Shaping a minibinder for ribosomal protein eL33

A site that mixes hydrophobic side chains with charged groups and exposed backbone poses a chemical problem: a binder must cover the greasy parts while compensating any polar group it takes away from water. Large ribosomal subunit protein eL33 from Pyrococcus abyssi presents such a surface, built mostly from strands and loops.

Target sequence: MRIKGVVLSYRRSKENQHTNVMIIKPLNVNSREEASKLIGRLVIWKSPSGKLLKGKIVRVHGTKGAVRARFEKGLPGQALGDYVEII

Starting minibinder, 93 residues: SPFDGVDFEGLEEEDVDALRAALVYLQMEDVKEAADFLEKYAEEQRKRGYNKAYNALMKYAELFRKVKSREELAKLFFQLLEEYKKVIKEDRQ

Here is the predicted structure of the unmutated complex.
């Protein structure tokens, strides 16, 4: 149902950082196969002020369960290491 | 897991978030990413004047690069956590 994840980093490009694409590590998801089942799910980050920023899991990242999520707006730097909800 | 029992009590939220990201990288055995992240956070702490925190983060980033096993990585993380709690308190007084 609901899964927690940890925000790890921004997705980077050569010239520009893609700040609205984030690497997320879902807790207790440890393989590529498990991560692939999360594609399409909603991801929510709640700011300290209570604002909700929404994204969607768009692809698997690596082999150890991490995923890439595209957010409607870029997350601030304070989101690094914070929890998100995966619905 | 050798990482069971991590306790962030007493740390400010920003420190907890940073150390949690490093912990997750270590659990994934992405040692280079964990070390690089800690060095980046160390520079942020140095800019804030938290020099003891900077030194601890840099020391452990380098130590993580030198070990070969999950058990050693976890042991070093618990040591970092214990040391960091002490030095950040000293830096902020």
């Amino acid at each position: 149902m609901r899964i927690k994840g940890v925000v790890l980093s921004y997705r980077r490009s050569k010239e520009n950082q893609h700040t609205n694409v984030m690497i997320i590590k879902p807790l207790n998801v440890n393989s590529r196969e498990e991560a692939s089942k999360l594609i399409g799910r909603l991801v929510i980050w709640k700011s300290p002020s209570g604002k909700l920023l929404k994204g969607k899991i768009v692809r698997v990242h690596g082999t150890k369960g991490a995923v890439r999520a595209r957010f409607e707006k870029g997350l601030p730097g304070q989101a690094l290491g914070d929890y998100v909800e995966i619905i | 897991s050798p990482f069971d029992g991590v306790d962030f009590e007493g740390l400010e939220e920003e420190d907890v978030d940073a150390l949690r990201a490093a912990l997750v990288y270590l659990q994934m055995e992405d040692v280079k990413e964990a070390a690089d992240f800690l060095e980046k956070y160390a520079e942020e702490q140095r800019k804030r004047g938290y020099n003891k925190a900077y030194n601890a983060l840099m020391k452990y980033a380098e130590l993580f690069r030198k070990v070969k096993s999950r058990e050693e990585l976890a042991k070093l993380f618990f040591q970092l956590l214990e040391e960091y709690k002490k030095v950040i308190k000293e830096d902020r007084q």

All structures and outcomes here are computed predictions, untested by experiment. Each variant is compared with the parent, meaning the best design so far.

The first variant changes binder Met28 to Ile in helix 1 and Lys32 to Glu in helix 2. Neither original residue has assignable contacts, because the starting design cannot be placed reliably on the target. Predicted affinity decreases. The variant's placement is also uncertain, leaving no structural explanation, and both mutations are dropped.

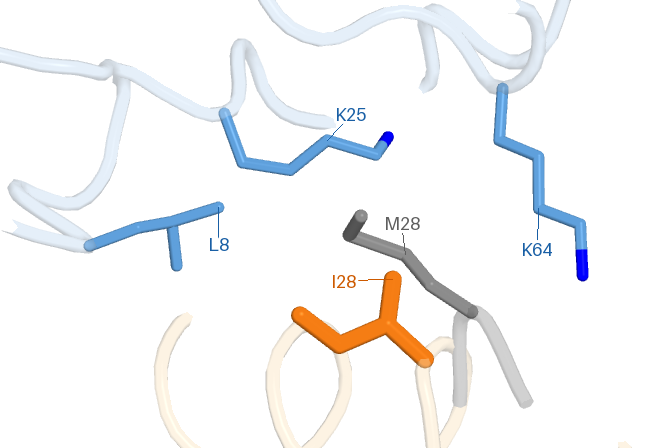
Binder Met28 to Ile, with the old side chain gray, the new one orange, and target Leu8, Lys25 and Lys64 blue. Dashes in these pictures mark polar contacts in a single prediction; a bond that most other predictions lack is treated as absent in the text.

From the same unplaced parent, binder Ala21 in helix 1 changes to Val. Predicted affinity increases, and this becomes the parent. The binder now has a defined position, with Val21 grazing target Val7, Leu8, Leu80 and Gly81. A little extra hydrophobic bulk probably helps seat the helix on this nonpolar patch.

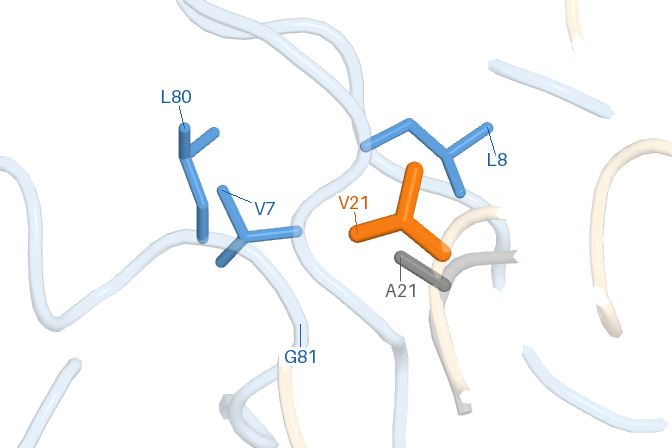
Binder Ala21 to Val, with target Val7, Leu8, Leu80 and Gly81.

Next comes Lys40 to Arg in binder helix 2, where the lysine has no consistent target contact. The result is an increase in predicted affinity, so Arg40 is kept. The arginine finds no steady partner either, and contacts do not explain the gain.

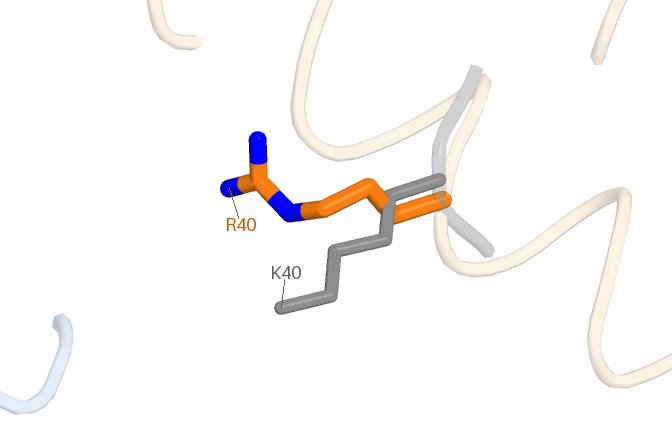
Binder Lys40 to Arg, with no target residue close enough to draw.

Binder Arg48, also in helix 2 and without a lasting target contact, changes to Lys. Predicted affinity decreases, and Arg48 stays. Lys48 does not engage the target, but binder Val21 now packs against target Leu8 and Leu80, and binder Phe37 against that same Leu80. Meanwhile binder Arg20 loses its hydrogen bond to target Tyr83, which may outweigh the added packing.

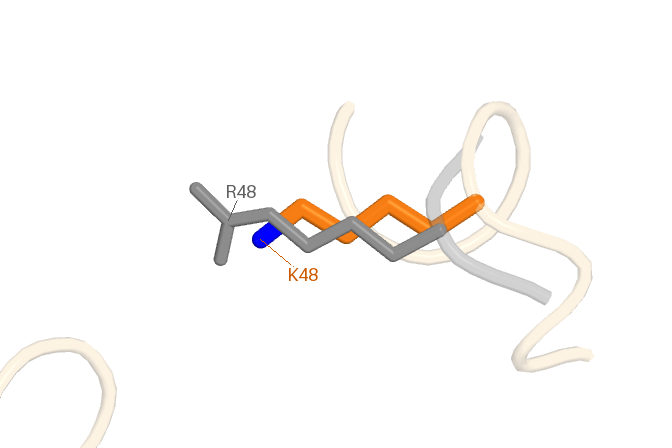
Binder Arg48 to Lys, with no target residue in range.

Two helix 1 mutations come together, Asp17 to Leu and Arg20 to Trp. Binder Asp17 rests on target Gly81, near the like charge of target Asp82. Binder Arg20 lies against target Val6 and Tyr83, hydrogen bonding to Tyr83 and the Gly81 backbone. Predicted affinity decreases sharply, and the parent stands. No reliable pose remains; losing the arginine's bonds is a plausible cause, though this variant cannot separate the mutations.

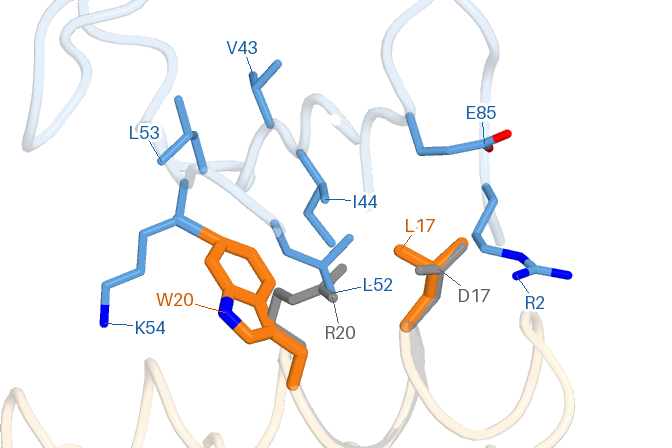
Binder Asp17 to Leu and Arg20 to Trp, with the parent overlaid on the variant's pose, beside target residues including Val43, Ile44 and Leu52.

Binder Val21, which lightly brushes the patch around target Leu8 and Leu80, changes to Gln. A large decrease in predicted affinity follows, so Val21 remains. The binder loses its defined placement, suggesting that a longer, polar side chain suits this nonpolar spot poorly.

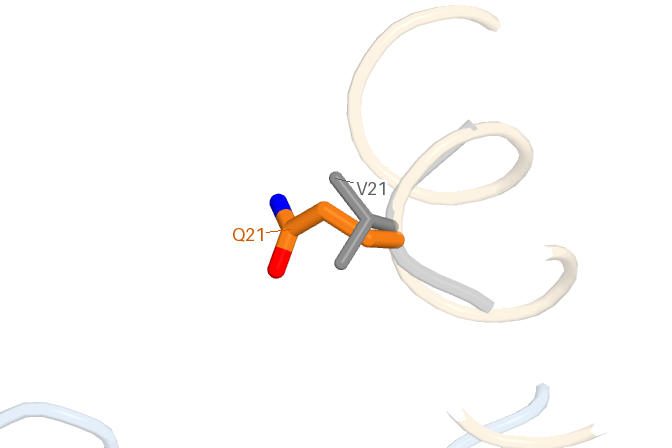
Binder Val21 to Gln, with the parent overlaid on the variant's pose and no target residue nearby.

Binder Arg20 to Leu, made alone, replaces the side chain that touches target Val6, Gly81 and Tyr83. Predicted affinity decreases greatly, and the mutation is discarded. The complex is no longer modelled with confidence. Leucine offers hydrophobic packing, but its side chain cannot hydrogen bond, which likely matters here.

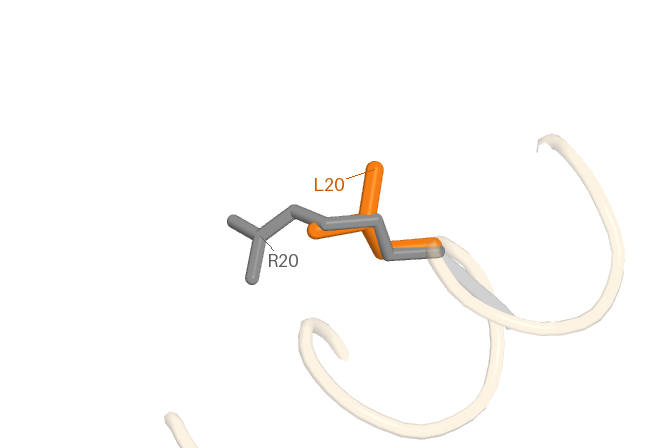
Binder Arg20 to Leu, with the parent overlaid on the variant's pose and no target residue nearby.

Another variant pairs Arg20 to Val with Val24 to Leu. In the parent, binder Arg20 makes the contacts just described, while binder Val24, one helical turn along, sits against target Val6, Leu8 and Lys25. The pair brings a steep decrease in predicted affinity and is dropped. No dependable pose emerges. Leucine might crowd the interface, but losing the arginine could be explanation enough.

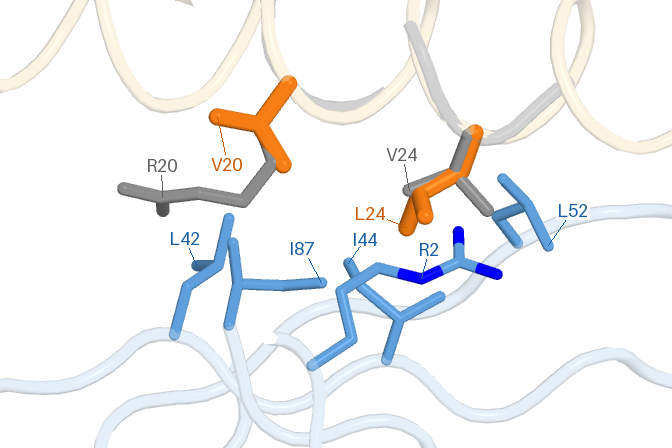
Binder Arg20 to Val and Val24 to Leu, with the parent overlaid on the variant's pose, beside target residues including Leu42, Ile44 and Leu52.

Binder Arg20, still bridging target Gly81 and Tyr83, now changes to Ile. Predicted affinity decreases by a wide margin, leaving the parent in place. Placement is again uncertain. Together with the leucine result, this suggests that hydrophobic bulk cannot substitute for arginine's reach and hydrogen bond donors.

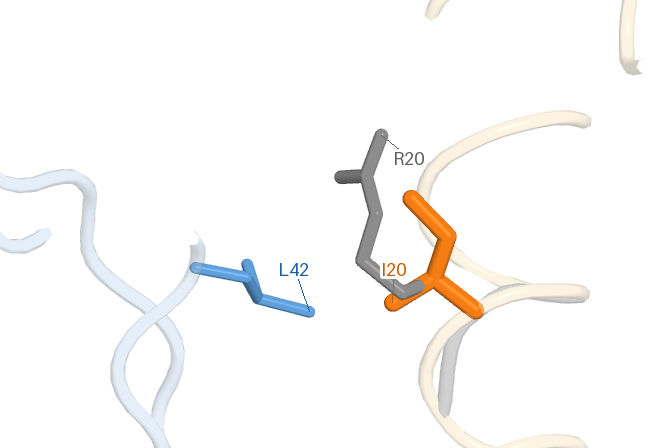
Binder Arg20 to Ile, with the parent overlaid on the variant's pose, beside target Leu42.

Binder Asp17 to His alters the residue that touches target Gly81 and lies near target Asp82. Predicted affinity increases greatly, making this the parent. His17 packs against both target residues. The likely reason is that a mostly neutral ring removes the repulsion between two carboxylates while adding contact surface.

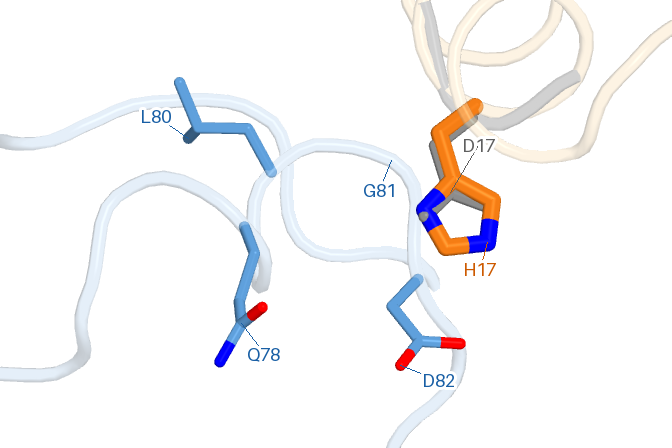
Binder Asp17 to His, with target Gln78, Leu80, Gly81 and Asp82.

Binder Met28, which now lies against target Lys25 and Lys64, changes to Gln. There is a large decrease in predicted affinity, and Met28 is retained. Gln28 touches and hydrogen bonds to target Lys25 but loses Lys64. Elsewhere, binder His17 gains packing and a backbone hydrogen bond with target Leu80, while binder Glu13 approaches the like charge of target Asp82. Methionine's flexible, nonpolar chain probably suits the lysines' hydrocarbon stems better than an amide does.

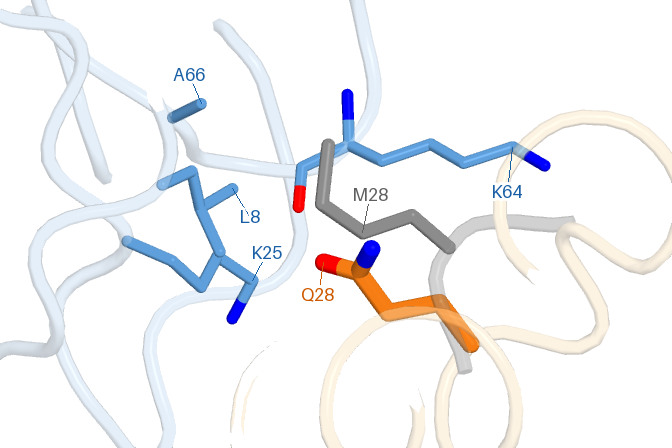
Binder Met28 to Gln, with target Leu8, Lys25, Lys64 and Ala66.

The next variant combines Asp7 to Ser with His17 to Lys. Binder Asp7 sits in a loop without steady target contact, and binder His17 touches target Gly81 and Asp82. Predicted affinity increases slightly, and both mutations are carried forward. Ser7 has no regular target partner, whereas Lys17 keeps the packing and hydrogen bonds to the backbone of target Gln78. That bond and a positive charge near Asp82 may help, although neither mutation is tested alone.

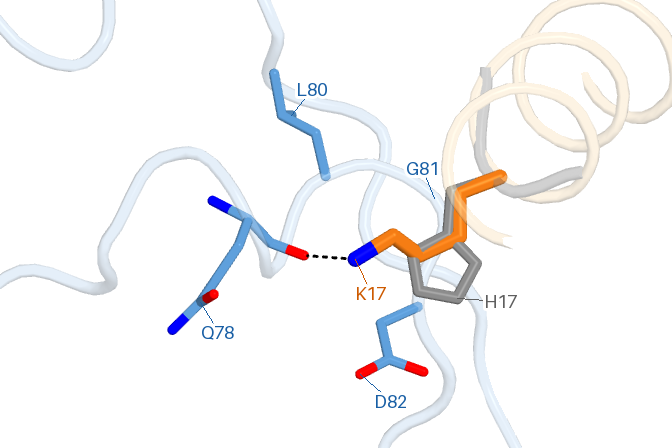
Binder His17 to Lys, with target Gln78, Leu80, Gly81 and Asp82.

Tyr25 to Phe and Met28 to Glu both fall in helix 1, where binder Tyr25 leans on target Leu8 and binder Met28 spans target Lys25 and Lys64. Predicted affinity decreases sharply, so neither is kept. Phe25 still meets Leu8, and Glu28 packs and forms a salt bridge with Lys25 but leaves Lys64. Salt bridges also link binder Lys17 to target Asp82 and binder Asp30 to target Lys64. As with glutamine, new polar contacts may not repay the loss of methionine's packing, though the missing tyrosine hydroxyl could contribute.

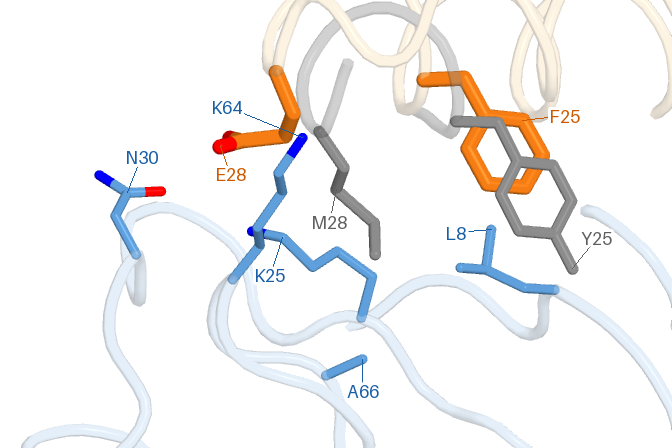
Binder Tyr25 to Phe and Met28 to Glu, with target residues including Leu8, Lys25 and Lys64.

Arg20 to Trp is then paired with Phe37 to Met. Binder Arg20 holds target Val6, Gly81 and Tyr83, while binder Phe37 in helix 2 has no persistent target contact. The decrease in predicted affinity is large, and the parent is unchanged. No trustworthy pose remains, as with every other Arg20 replacement, although Met37 may share responsibility.

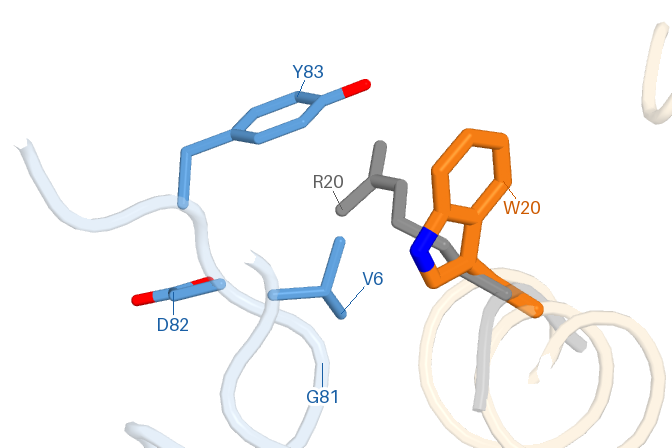
Binder Arg20 to Trp, with target Val6, Gly81, Asp82 and Tyr83.

Binder Glu44, a helix 2 residue with no stable target contact, changes to Val. Predicted affinity is essentially unchanged, and Glu44 stays. Valine does not engage the target either, which probably explains the indifference.

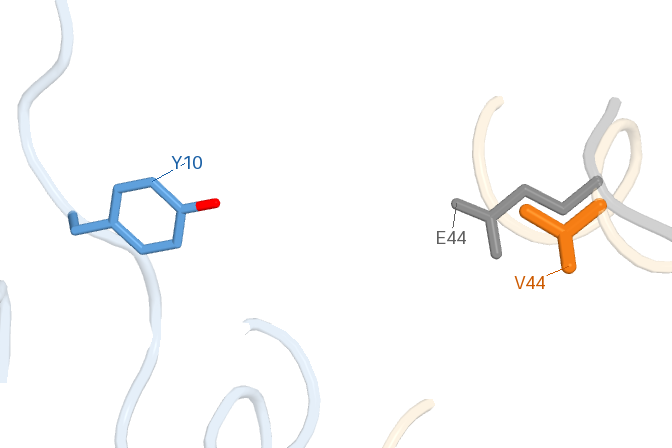
Binder Glu44 to Val, with target Tyr10.

The best design overall carries Asp7 to Ser, Asp17 to Lys (by way of His), Ala21 to Val and Lys40 to Arg. Its predicted affinity is far higher than that of the start, and its interface is modelled with confidence.

Final sequence: SPFDGVSFEGLEEEDVKALRVALVYLQMEDVKEAADFLERYAEEQRKRGYNKAYNALMKYAELFRKVKSREELAKLFFQLLEEYKKVIKEDRQ

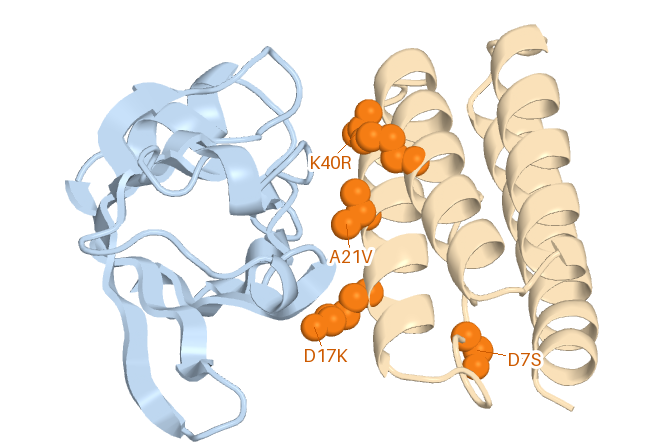
The final complex, with the target pale blue, the binder pale orange, and side chains that differ from the start as orange spheres.

The predictions favor an interface carried by binder positions 17, 20, 24, 25 and 28, along one face of helix 1. At one end, they favor lysine or histidine at 17, beside target Asp82, and arginine at 20 to hydrogen bond with target Gly81 and Tyr83. Further along, they favor hydrophobic contact: a compact valine at 21, binder Val24 and Tyr25 over target Leu8 (though neither is varied alone), and methionine at 28 across target Lys25 and Lys64. They argue against a negative charge at 17, hydrophobic replacements at 20, glutamine at 21, and polar or acidic side chains at 28, even when these add a hydrogen bond or salt bridge.